# Fitting a nanobody to a RelE-like toxin

The site on this putative RelE-like toxin from Acetobacter poses a problem of mixed chemistry. Leucines and isoleucines lie among lysines and polar side chains on its helices, with a strand running nearby. A binder has to cover the greasy parts while leaving the charged ones access to water or a partner. All the effects described here come from structures predicted by computer and evaluated at the interface, not from measurements.

Target sequence: MSLYSVDMLDAAKKELAALPKTENNQIIKRLIKLQHNPHIPALALSGNLAGCYEIKLRTAGIRAVYSVDDGKMTLLVIAIGKRERKQVYKTASDRFNE

Starting nanobody: QVQLQESGGGLVQPGGSLRLSCAASGRIFNVVAASWFRQAPGKEREFVAVAIWSGDDTFYADSVQGRFTVSRDDAKNTVYLQMNSLKPEDTAVYYCAIQEKDSGRIRYRYWGQGTQVTVSA

The predicted pose of the binder on its target:
């Protein structure tokens, strides 16, 4: 069973810290579970975010976008935000493709 | 500064039970998970179980699912691994490890020294 570390872009760290406690904890829980199996086809994104995955907190309308580097055994959180007007995906695409 | 100390290992017959303890000395801030790993001679260290602080969730390796239970006692700063229906293939040194969230990283920061579990007739 593989052991992935979780890391976050600086901007994603700030976005996580800005979440209410409940949603913050839910994102952390999902990341810890993903450390053991981060490649989940059902979570895979496409288009400008091909190669990334998403975590959905459906009730809160929050999304987190992450990528996986198997060489470094690292799950990298790229962006966290509300799904509204697809802003989180645009933000993630800008960060991922630069 | 933080030290993890495992205890409760020993020699047990197949089908028997053991309970491992992992006590932390000192404070660990921003704990997000505690895990058990094991390493048999000549093999790589493998994941056994994890207790996640948020929501009291647990997760187990397939080889121990249904036989092992991870738990914690926050008042005693201690994590446990209850091992039932032990088999010879469970023979290993068992390590506890603590994950801390530090500057947006989640990784196993603290490790115990290990306790030997031997399952033999």
């Amino acid at each position: 069973m593989s052991l992935y570390s979780v890391d976050m872009l600086d901007a994603a760290k700030k976005e996580l810290a800005a979440l209410p406690k409940t949603e913050n904890n839910q994102i952390i829980k999902r990341l810890i579970k993903l450390q053991h199996n981060p490649h989940i086809p059902a979570l895979a994104l496409s288009g400008n975010l091909a190669g990334c995955y998403e975590i959905k907190l459906r009730t809160a309308g929050i999304r987190a976008v992450y990528s996986v580097d198997d060489g470094k055994m690292t799950l990298l959180v790229i962006a966290i935000g509300k799904r509204e007007r697809k802003q989180v995906y645009k933000t993630a695409s800008d960060r991922f493709n630069e | 500064q933080v030290q993890l100390q495992e205890s409760g290992g020993g020699l047990v017959q197949p089908g028997g039970s053991l309970r491992l303890s992992c006590a932390a000395s000192g404070r660990i801030f921003n704990v997000v998970a505690a895990s058990w790993f094991r390493q048999a001679p000549g093999k790589e260290r493998e994941f056994v179980a994890v207790a996640i602080w948020s929501g009291d969730d647990t997760f187990y390796a397939d080889s121990v699912q249904g036989r092992f239970t991870v738990s914690r006692d926050d008042a005693k700063n201690t994590v446990y691994l209850q091992m039932n229906s032990l088999k010879p293939e469970d023979t290993a040194v068992y390590y506890c490890a603590i994950q801390e969230k530090d500057s947006g990283r989640i990784r196993y920061r603290y490790w115990g020294q290990g306790t030997q579990v031997t399952v033999s007739a």

Residues are numbered sequentially along each chain, without an antibody numbering scheme. Each mutant is built on the baseline, the best design so far, and compared with it.

## CDR3 beside the target's strand

The mutant R105→Q is about as good a predicted binder as the starting design. The arginine in CDR3 forms a salt bridge with target D7, whereas glutamine only grazes V6 and D7. The bridge seems to add little, perhaps because water competes for both charges. The baseline keeps its arginine.

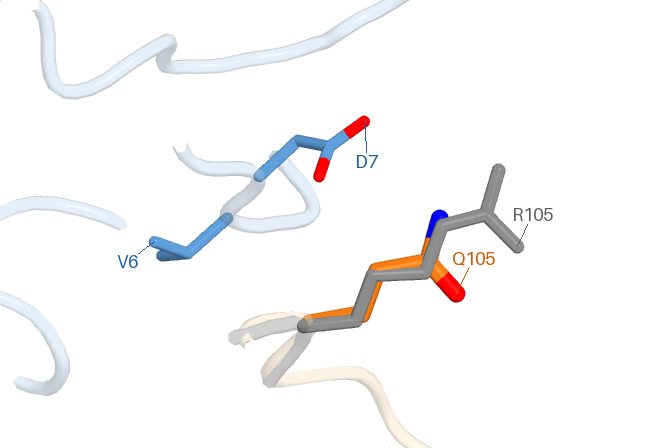
R105→Q near target V6 and D7, with the old side chain in gray, the new one in orange and target residues in blue. Throughout, dashed lines are the polar contacts of just the one model drawn; the description keeps to bonds found in a majority of the models.

## CDR2 and CDR3 around the helices

V50→N gives a far poorer predicted binder. This CDR2 valine has no steady contact with the target, yet the mutant cannot be placed with confidence. Lost contacts do not explain the result; the valine may support the loop in a way that polar asparagine cannot.

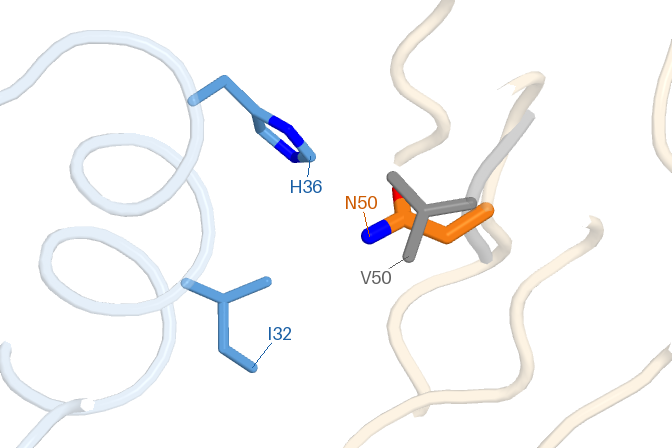
V50→N, shown with target I32 and H36.

With I52→A, also in CDR2, the nanobody is a much poorer predicted binder. Isoleucine rests against target K29, I32 and K33, and the alanine mutant has no reliable pose. Lysine stems are hydrocarbon, so these residues can form a greasy patch that a lone methyl group probably cannot cover.

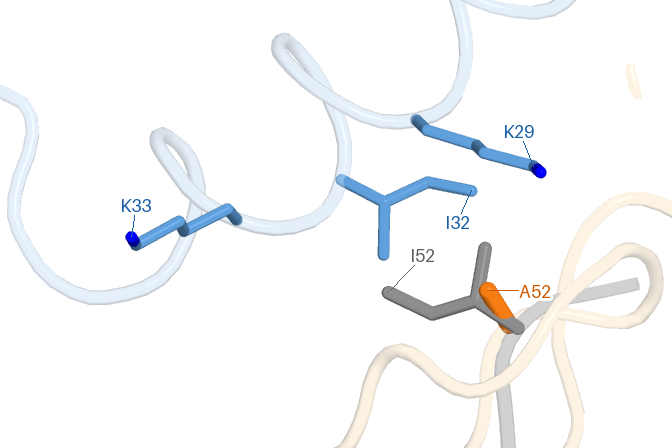
I52→A beside target K29, I32 and K33.

The double mutant F59→I/G104→F is a poorer predicted binder. In the baseline, F59 of CDR2 lies against target H36, while G104 of CDR3 brushes V6, D7, M8 and K13. One position loses a ring and the other gains one, but the resulting pose is uncertain and their effects cannot be separated.

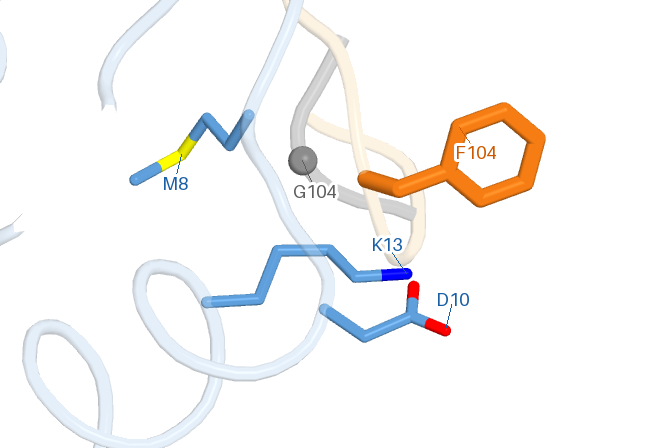
G104→F with target M8, D10 and K13.

G104→K also makes a poorer predicted binder. The glycine's light touch gives way to a complex with no dependable pose. Lysine brings a positive charge near target K13, but adding any side chain could also restrict a loop that relies on glycine's flexibility.

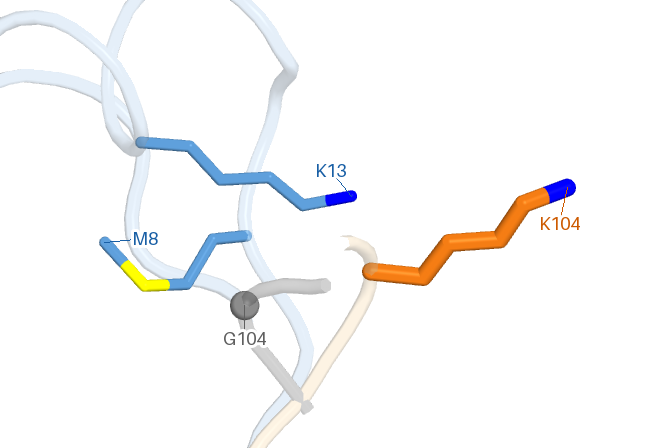
G104→K near target M8 and K13.

A far poorer predicted binder results from D57→W. The CDR2 aspartate both packs against target K29 and pairs with its charge. Tryptophan is bulky and cannot form that salt bridge, which may be why no convincing pose emerges.

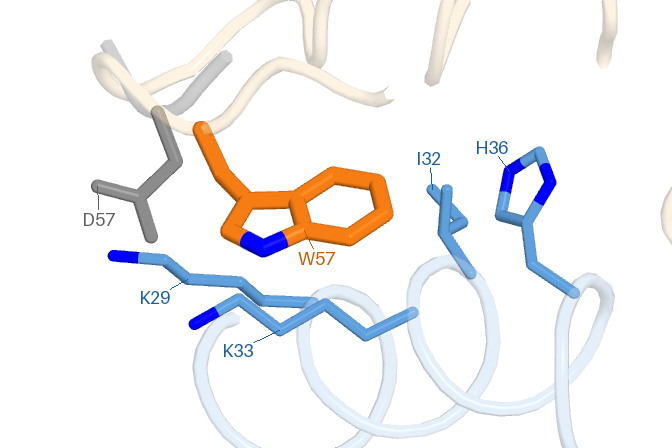
D57→W with target K29, I32, K33 and H36.

G104→L/I106→T is a poorer predicted binder than the baseline. I106 in CDR3 packs against target V6 and I28, and its main chain hydrogen-bonds to Q35 and the backbone of V6. Threonine offers less hydrophobic surface, but the glycine is replaced too, so the uncertain pose cannot be blamed on either mutation alone.

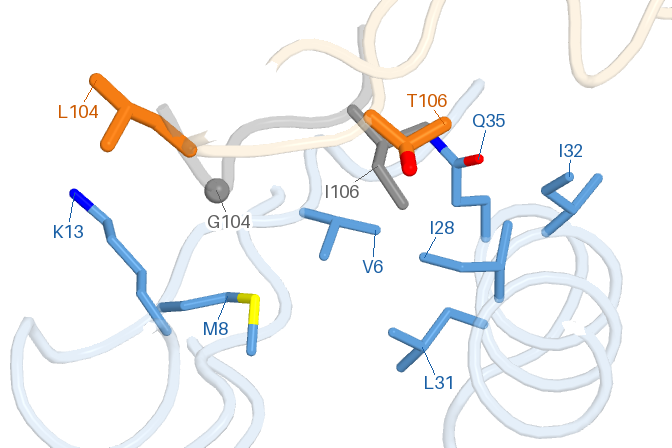
I106→T and G104→L among target V6, M8, K13, I28, L31, I32 and Q35.

## CDR3 at the end of a helix

Q99→V yields a far better predicted binder and becomes the baseline. Glutamine hydrogen-bonds to target Q35, which valine hardly reaches. The gains appear elsewhere in CDR3: I106 now packs against target L31, and Y108 both rests on target H36 and hydrogen-bonds to it. The smaller side chain plausibly lets the loop settle more closely, so giving up a hydrogen bond can pay.

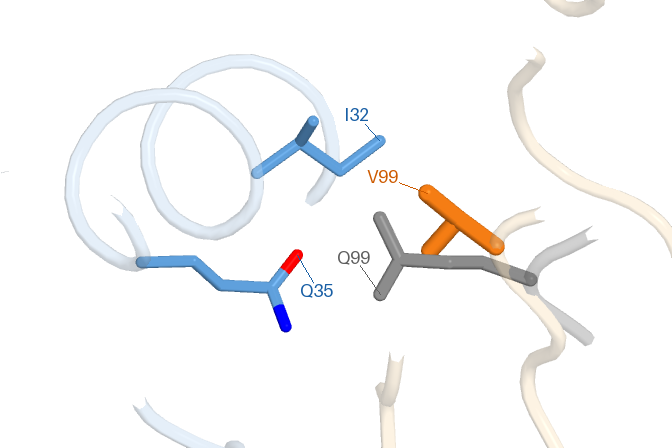
Q99→V beside target I32 and Q35.

F59→L/Y108→F is a much poorer predicted binder than this new baseline. Leucine keeps the contact that F59 now makes with target K33. Y108, however, sits against target L3, Q35 and H36, while phenylalanine, lacking the hydroxyl, loses the H36 hydrogen bond and moves to V6 and L31.

The whole pose shifts. New contacts form, including binder V99 with target I32, but binder V32 leaves I32, K101 leaves target I28, and S103 loses its backbone hydrogen bond to target K13. The hydroxyl may help fix the nanobody's position, though this pair does not isolate it.

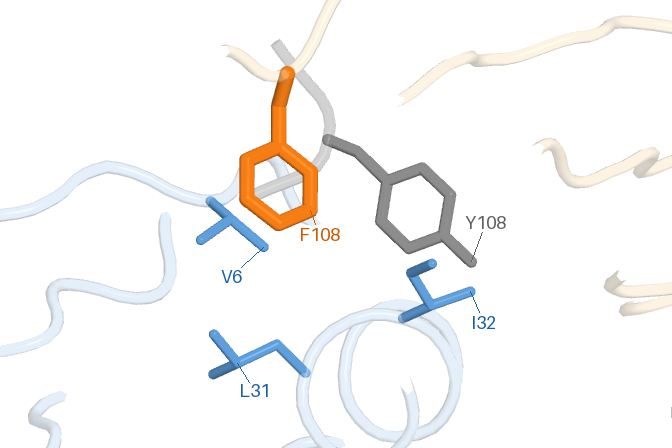
Y108→F with target V6, L31 and I32, the old binder laid onto the new pose.

## The loops facing the target's lysines

D57→R produces a far poorer predicted binder. The aspartate's salt bridge to target K29 is no longer possible, and the pose becomes unreliable. Arginine and tryptophan are both larger than aspartate and both lack its negative charge, suggesting that a compact acid suits this spot.

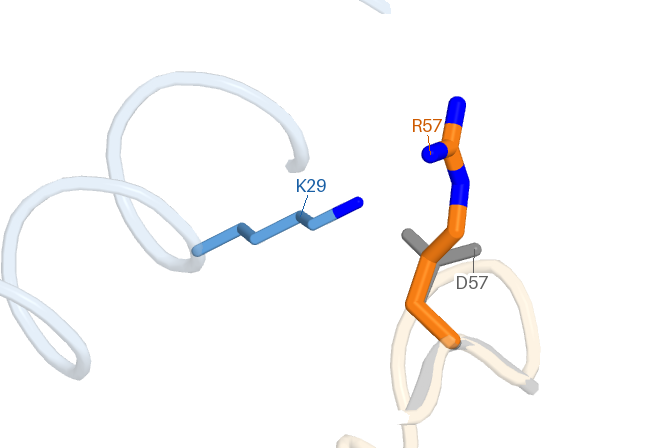
D57→R beside target K29, the mutant laid onto the earlier design's pose.

On its own, G104→L is a far poorer predicted binder. Leucine merely skims the same target residues as glycine, while S54 in CDR2 stops packing against target N25. These small contact changes hardly account for the drop; strain in CDR3 is one possibility.

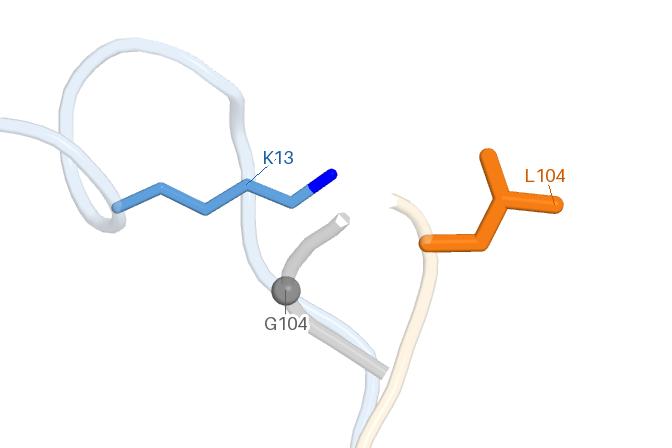
G104→L near target K13, the old binder laid onto the new pose.

G55→A makes a better predicted binder and is carried forward. This CDR2 glycine has no consistent target contact, but alanine packs against K29, and neighboring S54 gains a hydrogen bond from its backbone to target N25. The methyl group probably covers part of the lysine's stem and may also steady the loop.

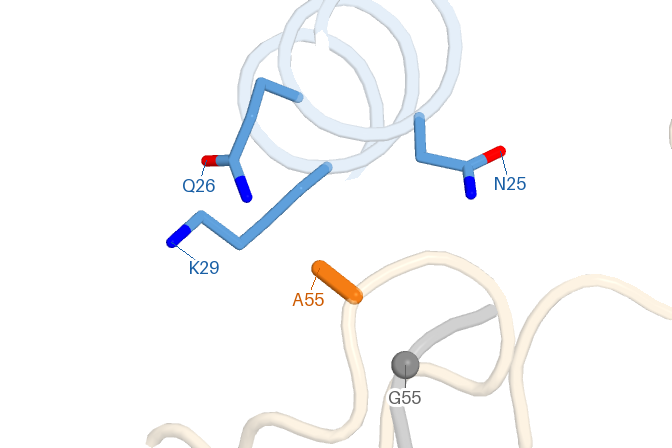
G55→A with target N25, Q26 and K29.

G104→D is a poorer predicted binder. Aspartate turns glycine's faint contact into a salt bridge with target K13, while binder R105 loses its bridge to target D7. That loss mattered little in R105→Q, so it is an incomplete explanation. Every substitution tried at 104, greasy or charged, appears in a poorer mutant, which points to a need for glycine's small size or backbone freedom.

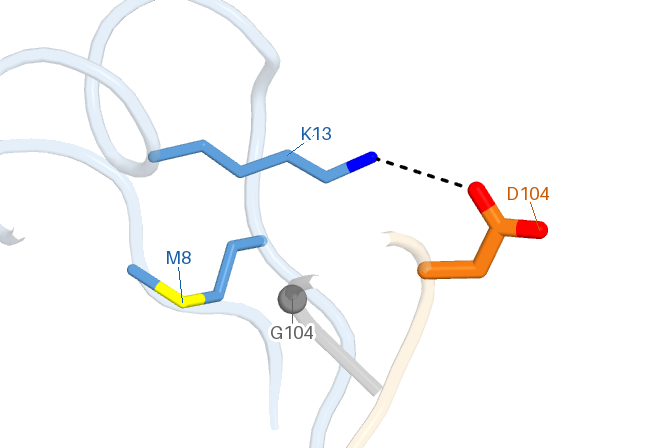
G104→D beside target M8 and K13.

## CDR1, the framework and the rim of the site

The CDR1 mutation V32→D leaves a far poorer predicted binder. Valine packs against target I28 and I32, but aspartate scarcely meets them. In the framework, E44 also loses its hydrogen bond to the backbone of target M1, and W111 loses contact with target L3. A charge facing isoleucines is probably costly because they cannot replace the water it must shed.

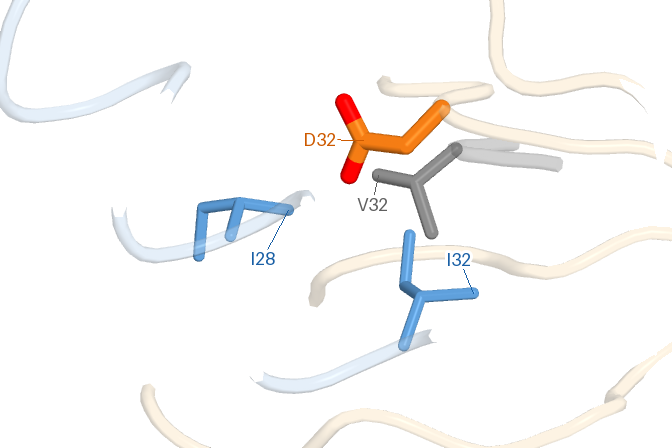
V32→D facing target I28 and I32.

G104→L/Y108→W is a much poorer predicted binder. The baseline's contacts between Y108 and target L3, Q35 and H36 give way to an uncertain pose. Tryptophan is larger and lacks the hydroxyl, but G104→L was already damaging alone, so this mutant says little about the ring.

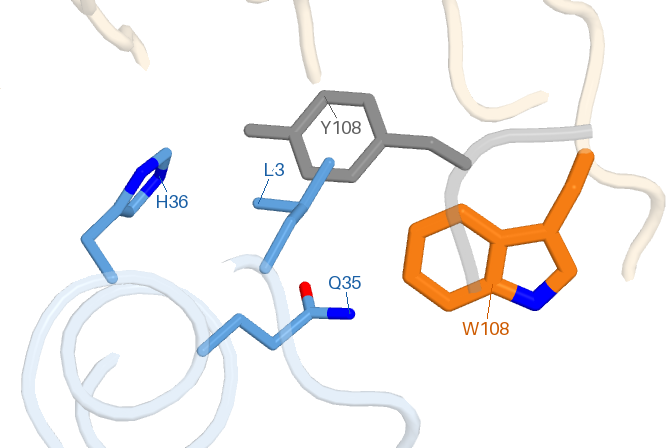
Y108→W with target L3, Q35 and H36, the mutant laid onto the earlier design's pose.

S54→V/S103→D gives a better predicted binder and is kept. In CDR2, valine retains serine's packing and backbone hydrogen bond with target N25 and also reaches I28. In CDR3, S103 by now only brushes target K13, whereas aspartate packs against it, forms a salt bridge and hydrogen-bonds to it through the backbone. Both changes suit their surroundings, but neither can take the credit alone.

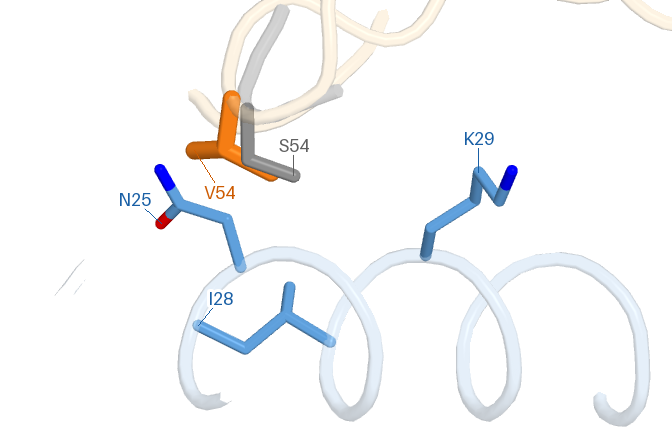
S54→V with target N25, I28 and K29.

## What this target wants

The best design overall carries S54→V/G55→A/Q99→V/S103→D. It is a far better predicted binder than the starting nanobody, with a confidently modelled interface.

Final nanobody: QVQLQESGGGLVQPGGSLRLSCAASGRIFNVVAASWFRQAPGKEREFVAVAIWVADDTFYADSVQGRFTVSRDDAKNTVYLQMNSLKPEDTAVYYCAIVEKDDGRIRYRYWGQGTQVTVSA

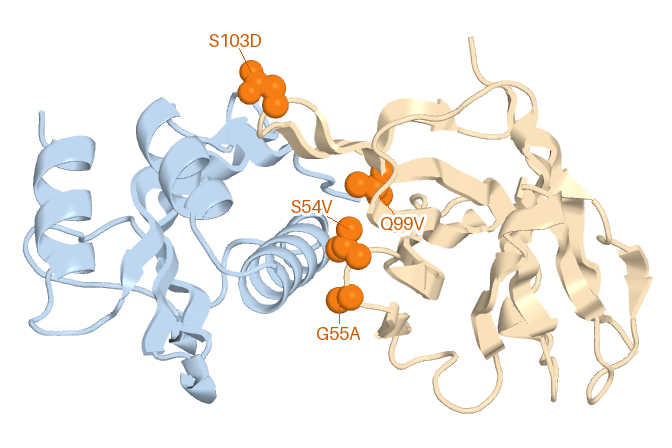
The final complex, with the target in pale blue, the binder in pale orange and the side chains that differ from the start as orange spheres.

The predictions favor hydrophobic cover for target I28, I32 and the stem of K29, supplied by binder V32, I52, V54 and A55. They favor short acids facing the lysines, with binder D57 at target K29 and, less certainly, D103 at K13. A compact valine at binder position 99 accompanies closer CDR3 packing, with I106 on target V6 and L31, and Y108 on L3, Q35 and H36. The framework completes the interface around target M1, L3 and H36, while the salt bridge to D7 appears optional.

The predictions argue against an acid at binder position 32, asparagine at 50, alanine at 52, and bulky or positive residues at 57. They also favor leaving G104 alone, even when a replacement makes an attractive new contact.